Side-Chain Requirements of a Minibinder for Ribosomal Protein L22

A surface that mixes exposed hydrophobic groups with charged ones poses a double problem: a partner must cover the former without depriving the latter of water or hydrogen bonds. A largely helical site on the 50S ribosomal protein L22 from Katanobacteria presented this problem to a 66-residue minibinder. All structures and outcomes described here were computed rather than measured.

Target sequence: MNNEVVIKSKYMNAKVSMSKAIDIARFVRGMRVADALNFLHYNKRKASDIIFETLKSAIANASHNYKVESKDLFVQDVLLGPGHTRKWRRFAAKGRTNQLLRRTSNVTVILGVSSPKLEKKEATNE

Starting binder: HDSEEEVEEFKEKMEHMMDIMMDKMIDMLEGGELDDDSMEMMMDMMASYYKGAMEKLKKMEEEAQQ

Here is the predicted structure of the unmutated complex.
Amino acid sequence: MNNEVVIKSKYMNAKVSMSKAIDIARFVRGMRVADALNFLHYNKRKASDIIFETLKSAIANASHNYKVESKDLFVQDVLLGPGHTRKWRRFAAKGRTNQLLRRTSNVTVILGVSSPKLEKKEATNE
Amino acid sequence: HDSEEEVEEFKEKMEHMMDIMMDKMIDMLEGGELDDDSMEMMMDMMASYYKGAMEKLKKMEEEAQQ
């Protein structure tokens, strides 16, 4: 078990496929929560909305459970796993039916505490 | 008349966000796991942010003229 504080929130079976969410997840990873919220707020993608809500929940968990303010938080990771798959049937022309698969994803936002707030613009090793 | 300060503050936020997104793109390119579909998606996400933020900025500038 790591000694670090790990703050997380999950959104189960979000109505978004993993493939649509994974690039957004990779993009916001490492951002301060304020920057991630700003980015996600102005994206009109469904996956952005899901990650935005999950991030807000994680920030609230941090404040409530650990008394860590958002200014000290960054997005450590956004994990995606398969949720359940919904089957949907739709009638096509001429009486044929199309079977539609609606994939879902489980979204986990993990926050880390960044104190001090110095970014890695300087060489920190050695 | 403090609306001009709000407009400038928003512009600074946009500039910082664009810098962060560009740095992220560069970091992912250097990481070597960026395929053509992922690159297109990321450029589209940056464009979507810019478009949405510019629409908000335009509204703020219009309100400041009143």

The binder's two helices lay across a patch formed by target Ile24, Phe27, Met31, Phe39 and Tyr42, bordered by aspartates, asparagines and basic residues. Each variant was made from and compared with the working design, the best obtained up to that point.

1. Met28→Arg/Ser48→Glu replaced a methionine resting on target Arg26 and a serine grazing target Tyr42 and Asn43. The predicted interaction was essentially unaffected, and the starting design was retained. Arg28 formed a salt bridge with target Asp23 but lay near the like charge of Arg26, while Glu48 bonded to target Arg45 and the Lys44 backbone. Repulsion and lost packing may have offset these gains.

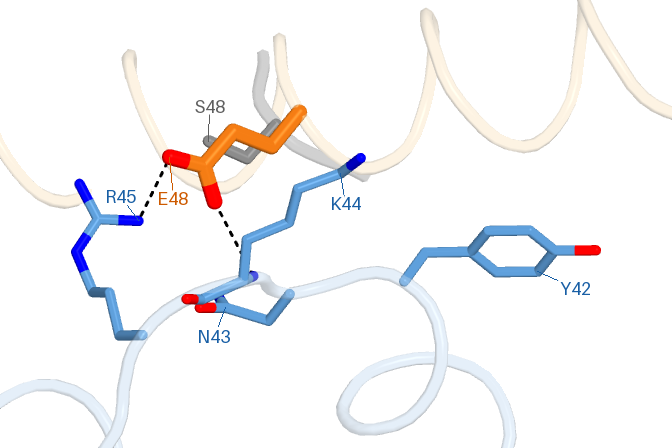
Ser48→Glu, with the old side chain in gray, the new one in orange, and target Tyr42, Asn43, Lys44 and Arg45 in blue. The close-ups each come from a single predicted structure, whose polar contacts are dashed; only those that persist from model to model count as bonds in the text.

2. Met42→Asn/Ala53→Pro altered two residues of the second helix, one packed against target Phe27 and the other just reaching target Tyr42. The change was predicted to be strongly destabilizing for binding and was discarded. No reliable binding pose emerged. Loss of hydrophobic cover, distortion of the helix by proline, or both could have been responsible.

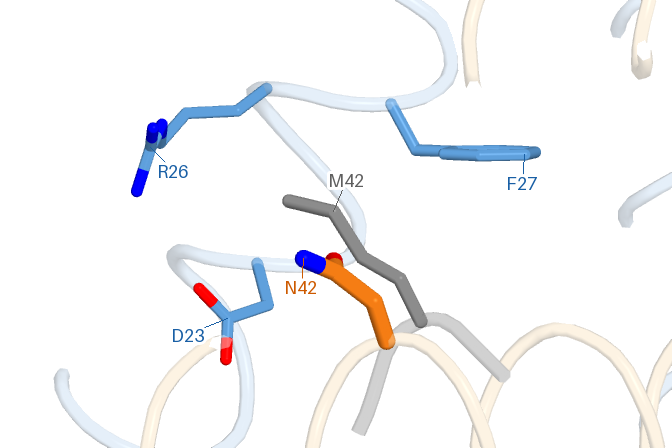
Met42→Asn, superimposed on the earlier design's pose, beside target Asp23, Arg26 and Phe27.

3. Met41→Ala/Met45→Leu exchanged two methionines that both touched target Ile24 and Arg45, with the first also reaching Asp23 and the second Phe27 and Phe39. Predicted affinity turned out higher, and this became the working design. Ala41 touched only target Asp23, whereas Leu45 contacted target Asp23, Ile24, Phe27 and Arg45 and made a backbone hydrogen bond to Asn43. Binder Met42, Met46 and Ser48 also gained contacts, suggesting that the shorter pair let the helix settle closer.

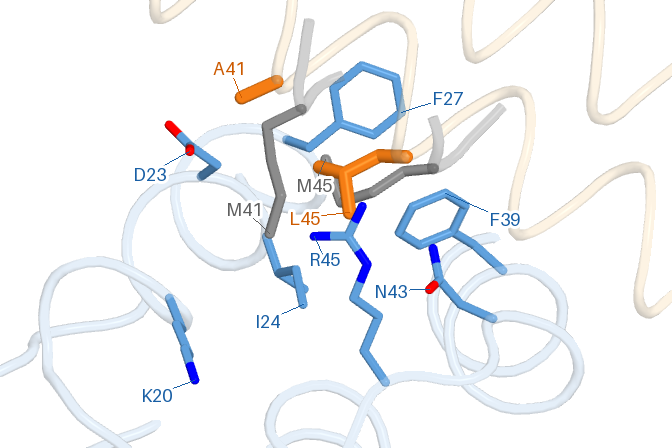
Met41→Ala/Met45→Leu among target residues including Asp23, Ile24, Phe27, Asn43 and Arg45.

4. Phe10→Trp/Asp44→Gln enlarged a ring lying on target Tyr42 and neutralized an aspartate by then only marginally in contact with target Arg45. The modelled interaction remained much the same, so neither substitution was kept. Trp10 additionally reached target Asn38 and binder Glu55 paired with target Lys44, but binder Met17 left target Met31. The added peripheral contacts apparently brought no net benefit.

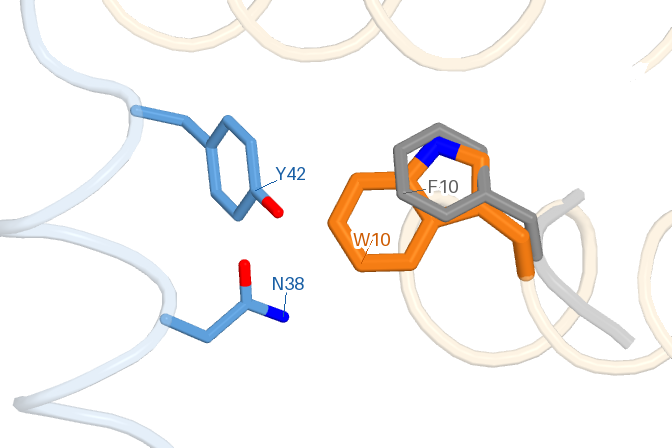
Phe10→Trp beside target Asn38 and Tyr42.

5. Ala41→Phe/Tyr49→Glu replaced the alanine against target Asp23 and a tyrosine that hydrogen-bonded to target Asn38 while covering Phe39 and Tyr42. The computed effect on binding was severely destabilizing, and the variant was dropped. It could not be placed with confidence. Phenylalanine may have crowded the interface, and glutamate would have brought a charge onto an aromatic surface.

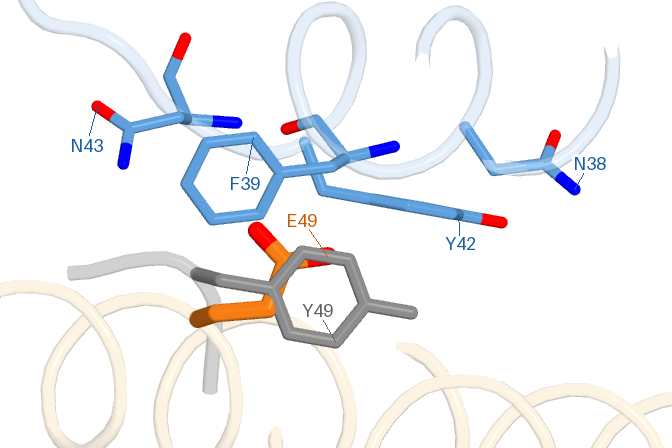
Tyr49→Glu with target Asn38, Phe39, Tyr42 and Asn43.

6. Ala53→Phe/Glu55→Leu changed an alanine touching target Tyr42 and a glutamate at the fringe of target Lys44. Predicted affinity was lower, and the working design stood. Phe53 still met only target Tyr42, and Leu55 found no stable partner. The added hydrophobic surface probably had little to bury itself against, and a weak electrostatic attraction may have been lost.

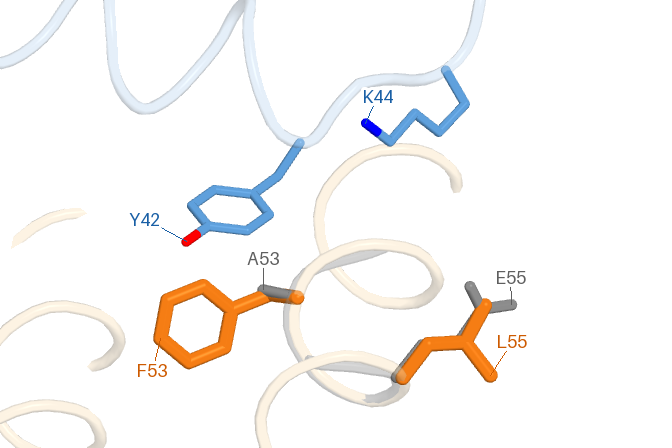
Ala53→Phe/Glu55→Leu near target Tyr42 and Lys44.

7. Met21→Phe/Leu34→Asp involved a methionine seated on target Phe27 and Phe39 and a loop leucine skimming target Arg26. The predicted interaction was little affected, and the pair was not adopted. Phe21 covered the same two rings, while Asp34 made no persistent contact. Position 21 thus seemed to accept either a flexible or an aromatic hydrophobic side chain.

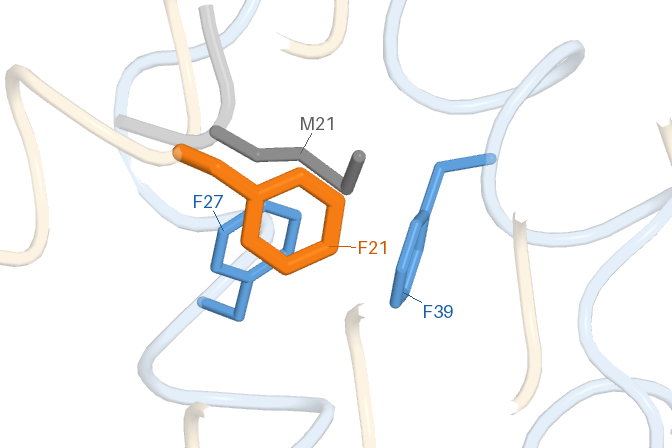
Met21→Phe with target Phe27 and Phe39.

8. Lys24→Gln/Asp27→Arg replaced a lysine that lay on target Phe27 and bonded to the backbone of Arg26 and Arg29, together with an aspartate lacking a steady partner. The change was predicted to stabilize binding and was carried forward. Gln24 hydrogen-bonded to the target backbone at Phe27 and Arg29 and packed against Phe27 and Met31. Arg27 bonded to the target backbone at Arg26 and Arg29, despite the latter's nearby positive charge. Fuller pairing of this backbone plausibly helped, as may new packing of binder Met25 and Met28 on target Phe27.

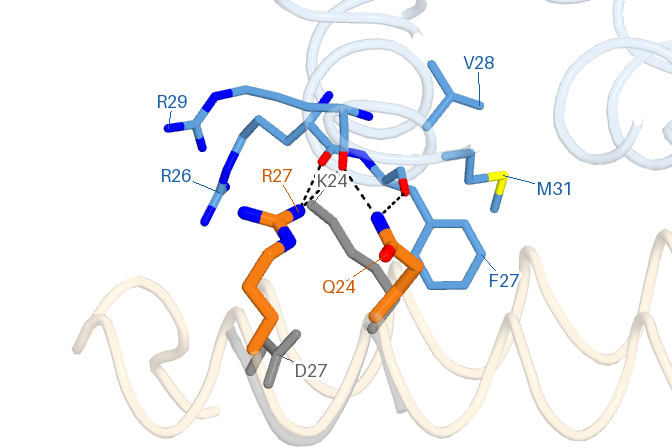
Lys24→Gln/Asp27→Arg alongside target Arg26, Phe27, Val28, Arg29 and Met31.

9. Met42→Trp/Ser48→Asp altered a methionine on target Asp23 and Phe27 and a serine hydrogen-bonded to target Asn43. Computed affinity fell sharply, and the variant was set aside. Trp42 retained only target Phe27, Asp48 traded the hydrogen bond for a salt bridge with target Arg45, and binder Met25 and Arg27 lost contacts. Since an acid at position 48 had been tolerated in variant 1, tryptophan's bulk was the likelier cause, though it was not tested alone.

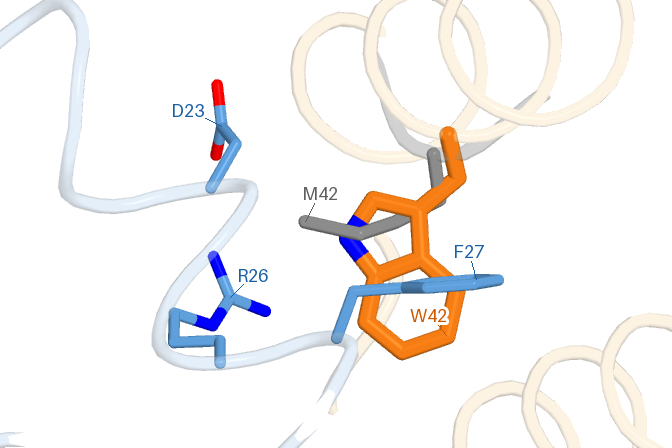
Met42→Trp beside target Asp23, Arg26 and Phe27.

10. Arg27→Glu/Ser38→Glu placed acids where arginine had bonded to the target backbone at Arg26 and Arg29 and where serine had brushed target Arg26. The predicted interaction suffered greatly, and neither was retained. No dependable pose was obtained. Although acids might seem suited to neighbouring arginines, a glutamate side chain cannot donate hydrogen bonds to backbone carbonyls, which may have mattered more.

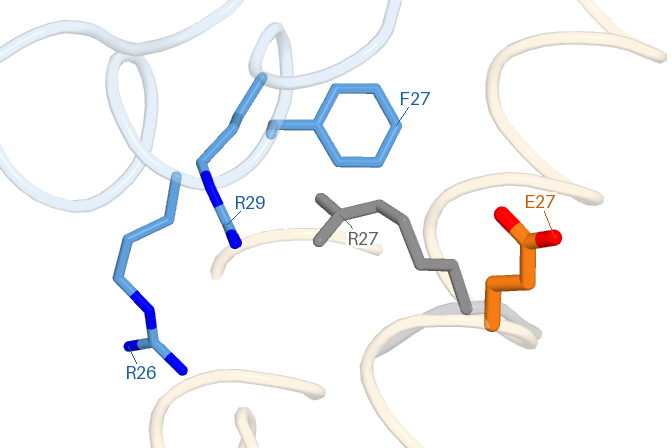
Arg27→Glu, overlaid on the earlier design's pose, with target Arg26, Phe27 and Arg29.

11. Leu45→Thr/Tyr49→Lys replaced the leucine contacting target Asp23, Ile24, Phe27 and Arg45 and the tyrosine covering target Asn38, Phe39 and Tyr42. The pair was computed to be highly destabilizing for binding and was rejected. The binder's placement became uncertain, probably because two central hydrophobic contacts had been handed to side chains that are costly to remove from water.

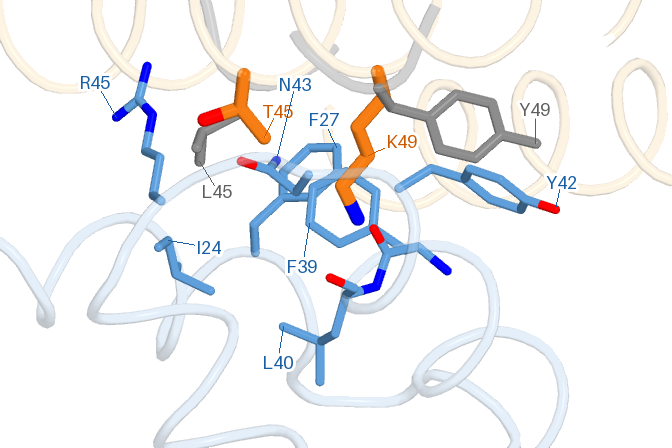
Leu45→Thr/Tyr49→Lys, laid onto the earlier design's pose, with target residues including Ile24, Phe27, Phe39 and Tyr42.

12. Phe10→His/Ile20→Val modified the first helix where it met target Tyr42 and Met31, respectively. Predicted affinity rose, and the variant became the working design. His10 stayed on target Tyr42, and Val20 touched target Asp35 as well as Met31. Binder Tyr49 regained its hydrogen bond to target Asn38, and binder Ala53 its contact with target Tyr42. The smaller side chains may jointly have improved the seating of both helices.

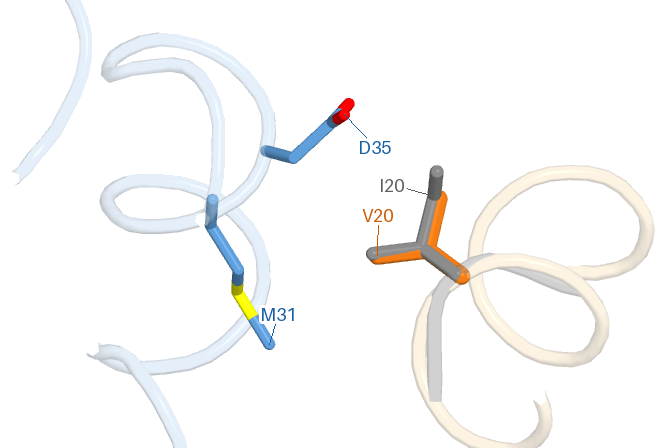
Ile20→Val next to target Met31 and Asp35.

13. Ser38→Arg/Gln65→Ala changed the serine at the edge of target Arg26 and a glutamine with no lasting target contact. The modelled interaction neither benefited nor suffered appreciably, and the working design was kept. Arg38 brought a like charge near target Arg26, which lost its hydrogen bond to the backbone of binder Glu33, while Ala65 remained unengaged. These contacts did not explain the absence of a penalty.

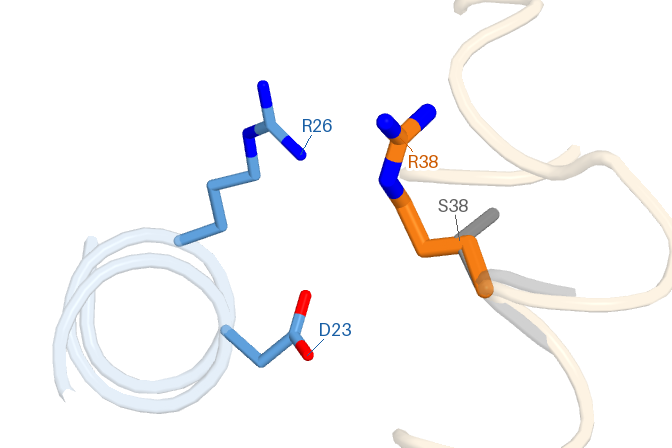
Ser38→Arg near target Asp23 and Arg26.

14. Ser38→Arg/Lys56→Gln combined the same substitution near target Arg26 with replacement of a lysine lying against target Tyr42. The change was predicted to be neutral for binding and was not taken forward. Arg38 behaved as before, and Gln56 preserved the packing on target Tyr42, suggesting that this contact did not require a positive charge.

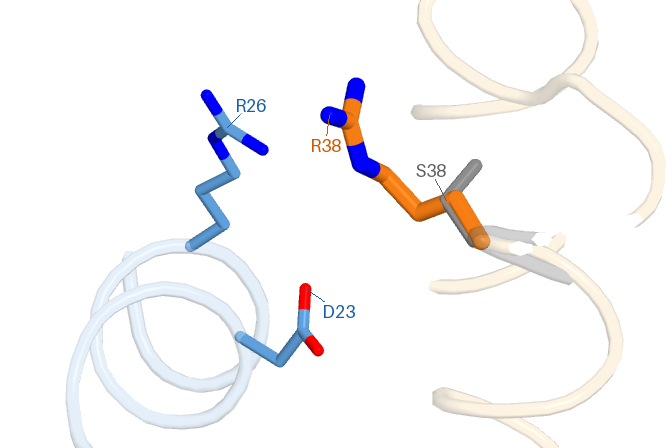
Ser38→Arg in this variant, with target Asp23 and Arg26.

15. Met42→Asn/Tyr49→Thr shortened the methionine on target Asp23 and Phe27 and the tyrosine on target Asn38, Phe39 and Tyr42. Expected affinity turned out far lower, and the variant was abandoned. Asn42 touched only target Phe27. Thr49 still reached both target rings but bonded to Asn43 instead of Asn38, and binder Met17 lost target Asp35 and Phe39 while gaining Tyr42. Small polar residues presumably covered the patch poorly even where contact survived.

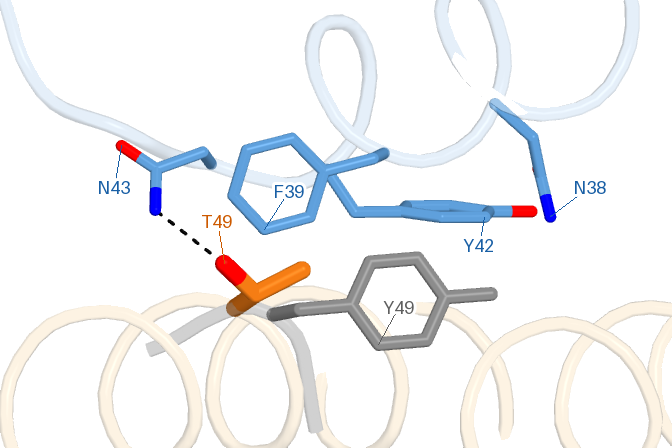
Tyr49→Thr among target Asn38, Phe39, Tyr42 and Asn43.

16. Glu33→Gln/Met46→Ala altered a loop residue whose backbone bonded to target Arg26 and a methionine resting on target Phe27. The predicted interaction suffered, so the substitutions were not kept. Gln33 maintained the backbone bond, but Ala46 had no steady contact. Reduced cover of target Phe27 was a likely cause, although removing a negative charge near target Arg26 may have contributed.

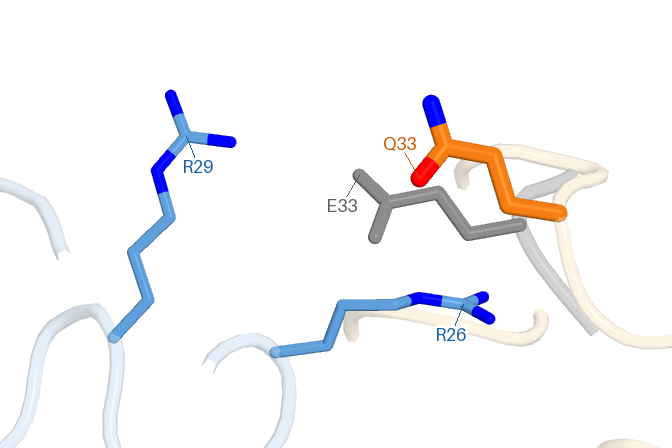
Glu33→Gln with target Arg26 and Arg29.

17. His10→Val/Leu45→Val replaced the ring on target Tyr42 and the leucine against target Asp23, Ile24, Phe27 and Arg45. The change was predicted to destabilize binding greatly and was discarded. Val10 lost steady contact, Val45 exchanged target Arg45 for Phe39, and binder Ala41 and Tyr49 lost packing on target Asp23 and Asn38, respectively. Both the missing ring and valine's short, β-branched shape, which suits helices less well than leucine's, could have contributed.

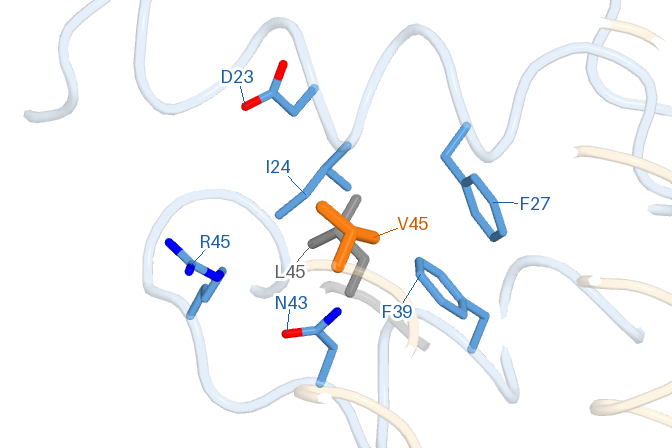
Leu45→Val amid target Asp23, Ile24, Phe27, Phe39, Asn43 and Arg45.

The best design overall was variant 12, which carried Phe10→His/Ile20→Val/Lys24→Gln/Asp27→Arg/Met41→Ala/Met45→Leu. Its predicted binding was far better than that of the starting design, and its interface was modelled with confidence.

Final binder: HDSEEEVEEHKEKMEHMMDVMMDQMIRMLEGGELDDDSMEAMMDLMASYYKGAMEKLKKMEEEAQQ

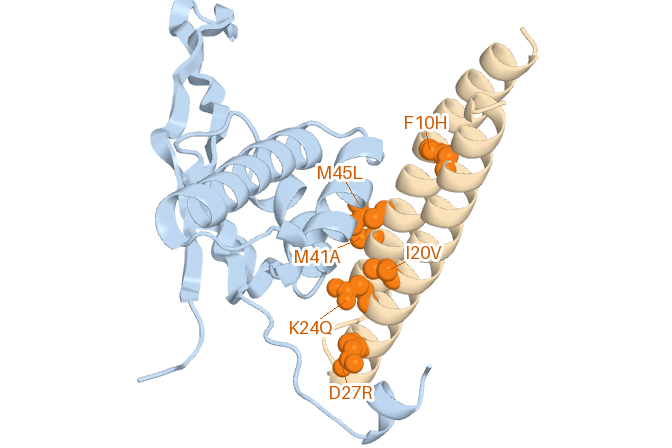
The final complex, with the target in pale blue, the binder in pale orange, and side chains that differ from the start as orange spheres.

Because substitutions were always paired, preferences at single positions remained inferences. The predictions favored a hydrophobic centre over target Phe27 and Phe39, built from binder Met17, Met25, Met42, Met46 and Leu45, with methionine or phenylalanine at 21 and a small residue at 41. They also favored binder Tyr49 spanning target Asn38, Phe39 and Tyr42, supported by a ring at binder position 10, alanine at 53 and valine at 20. At the rim, they favored hydrogen-bond donors facing the target backbone, namely Gln24 and possibly Arg27, although the latter was not among the final design's contacts. They disfavored variants with small polar or charged residues at binder positions 42, 45 or 49, β-branching at 45, large rings at 41, 42 or 53, proline within the second helix, or an acid at 27. Additional salt bridges at the periphery were accompanied by no predicted gain.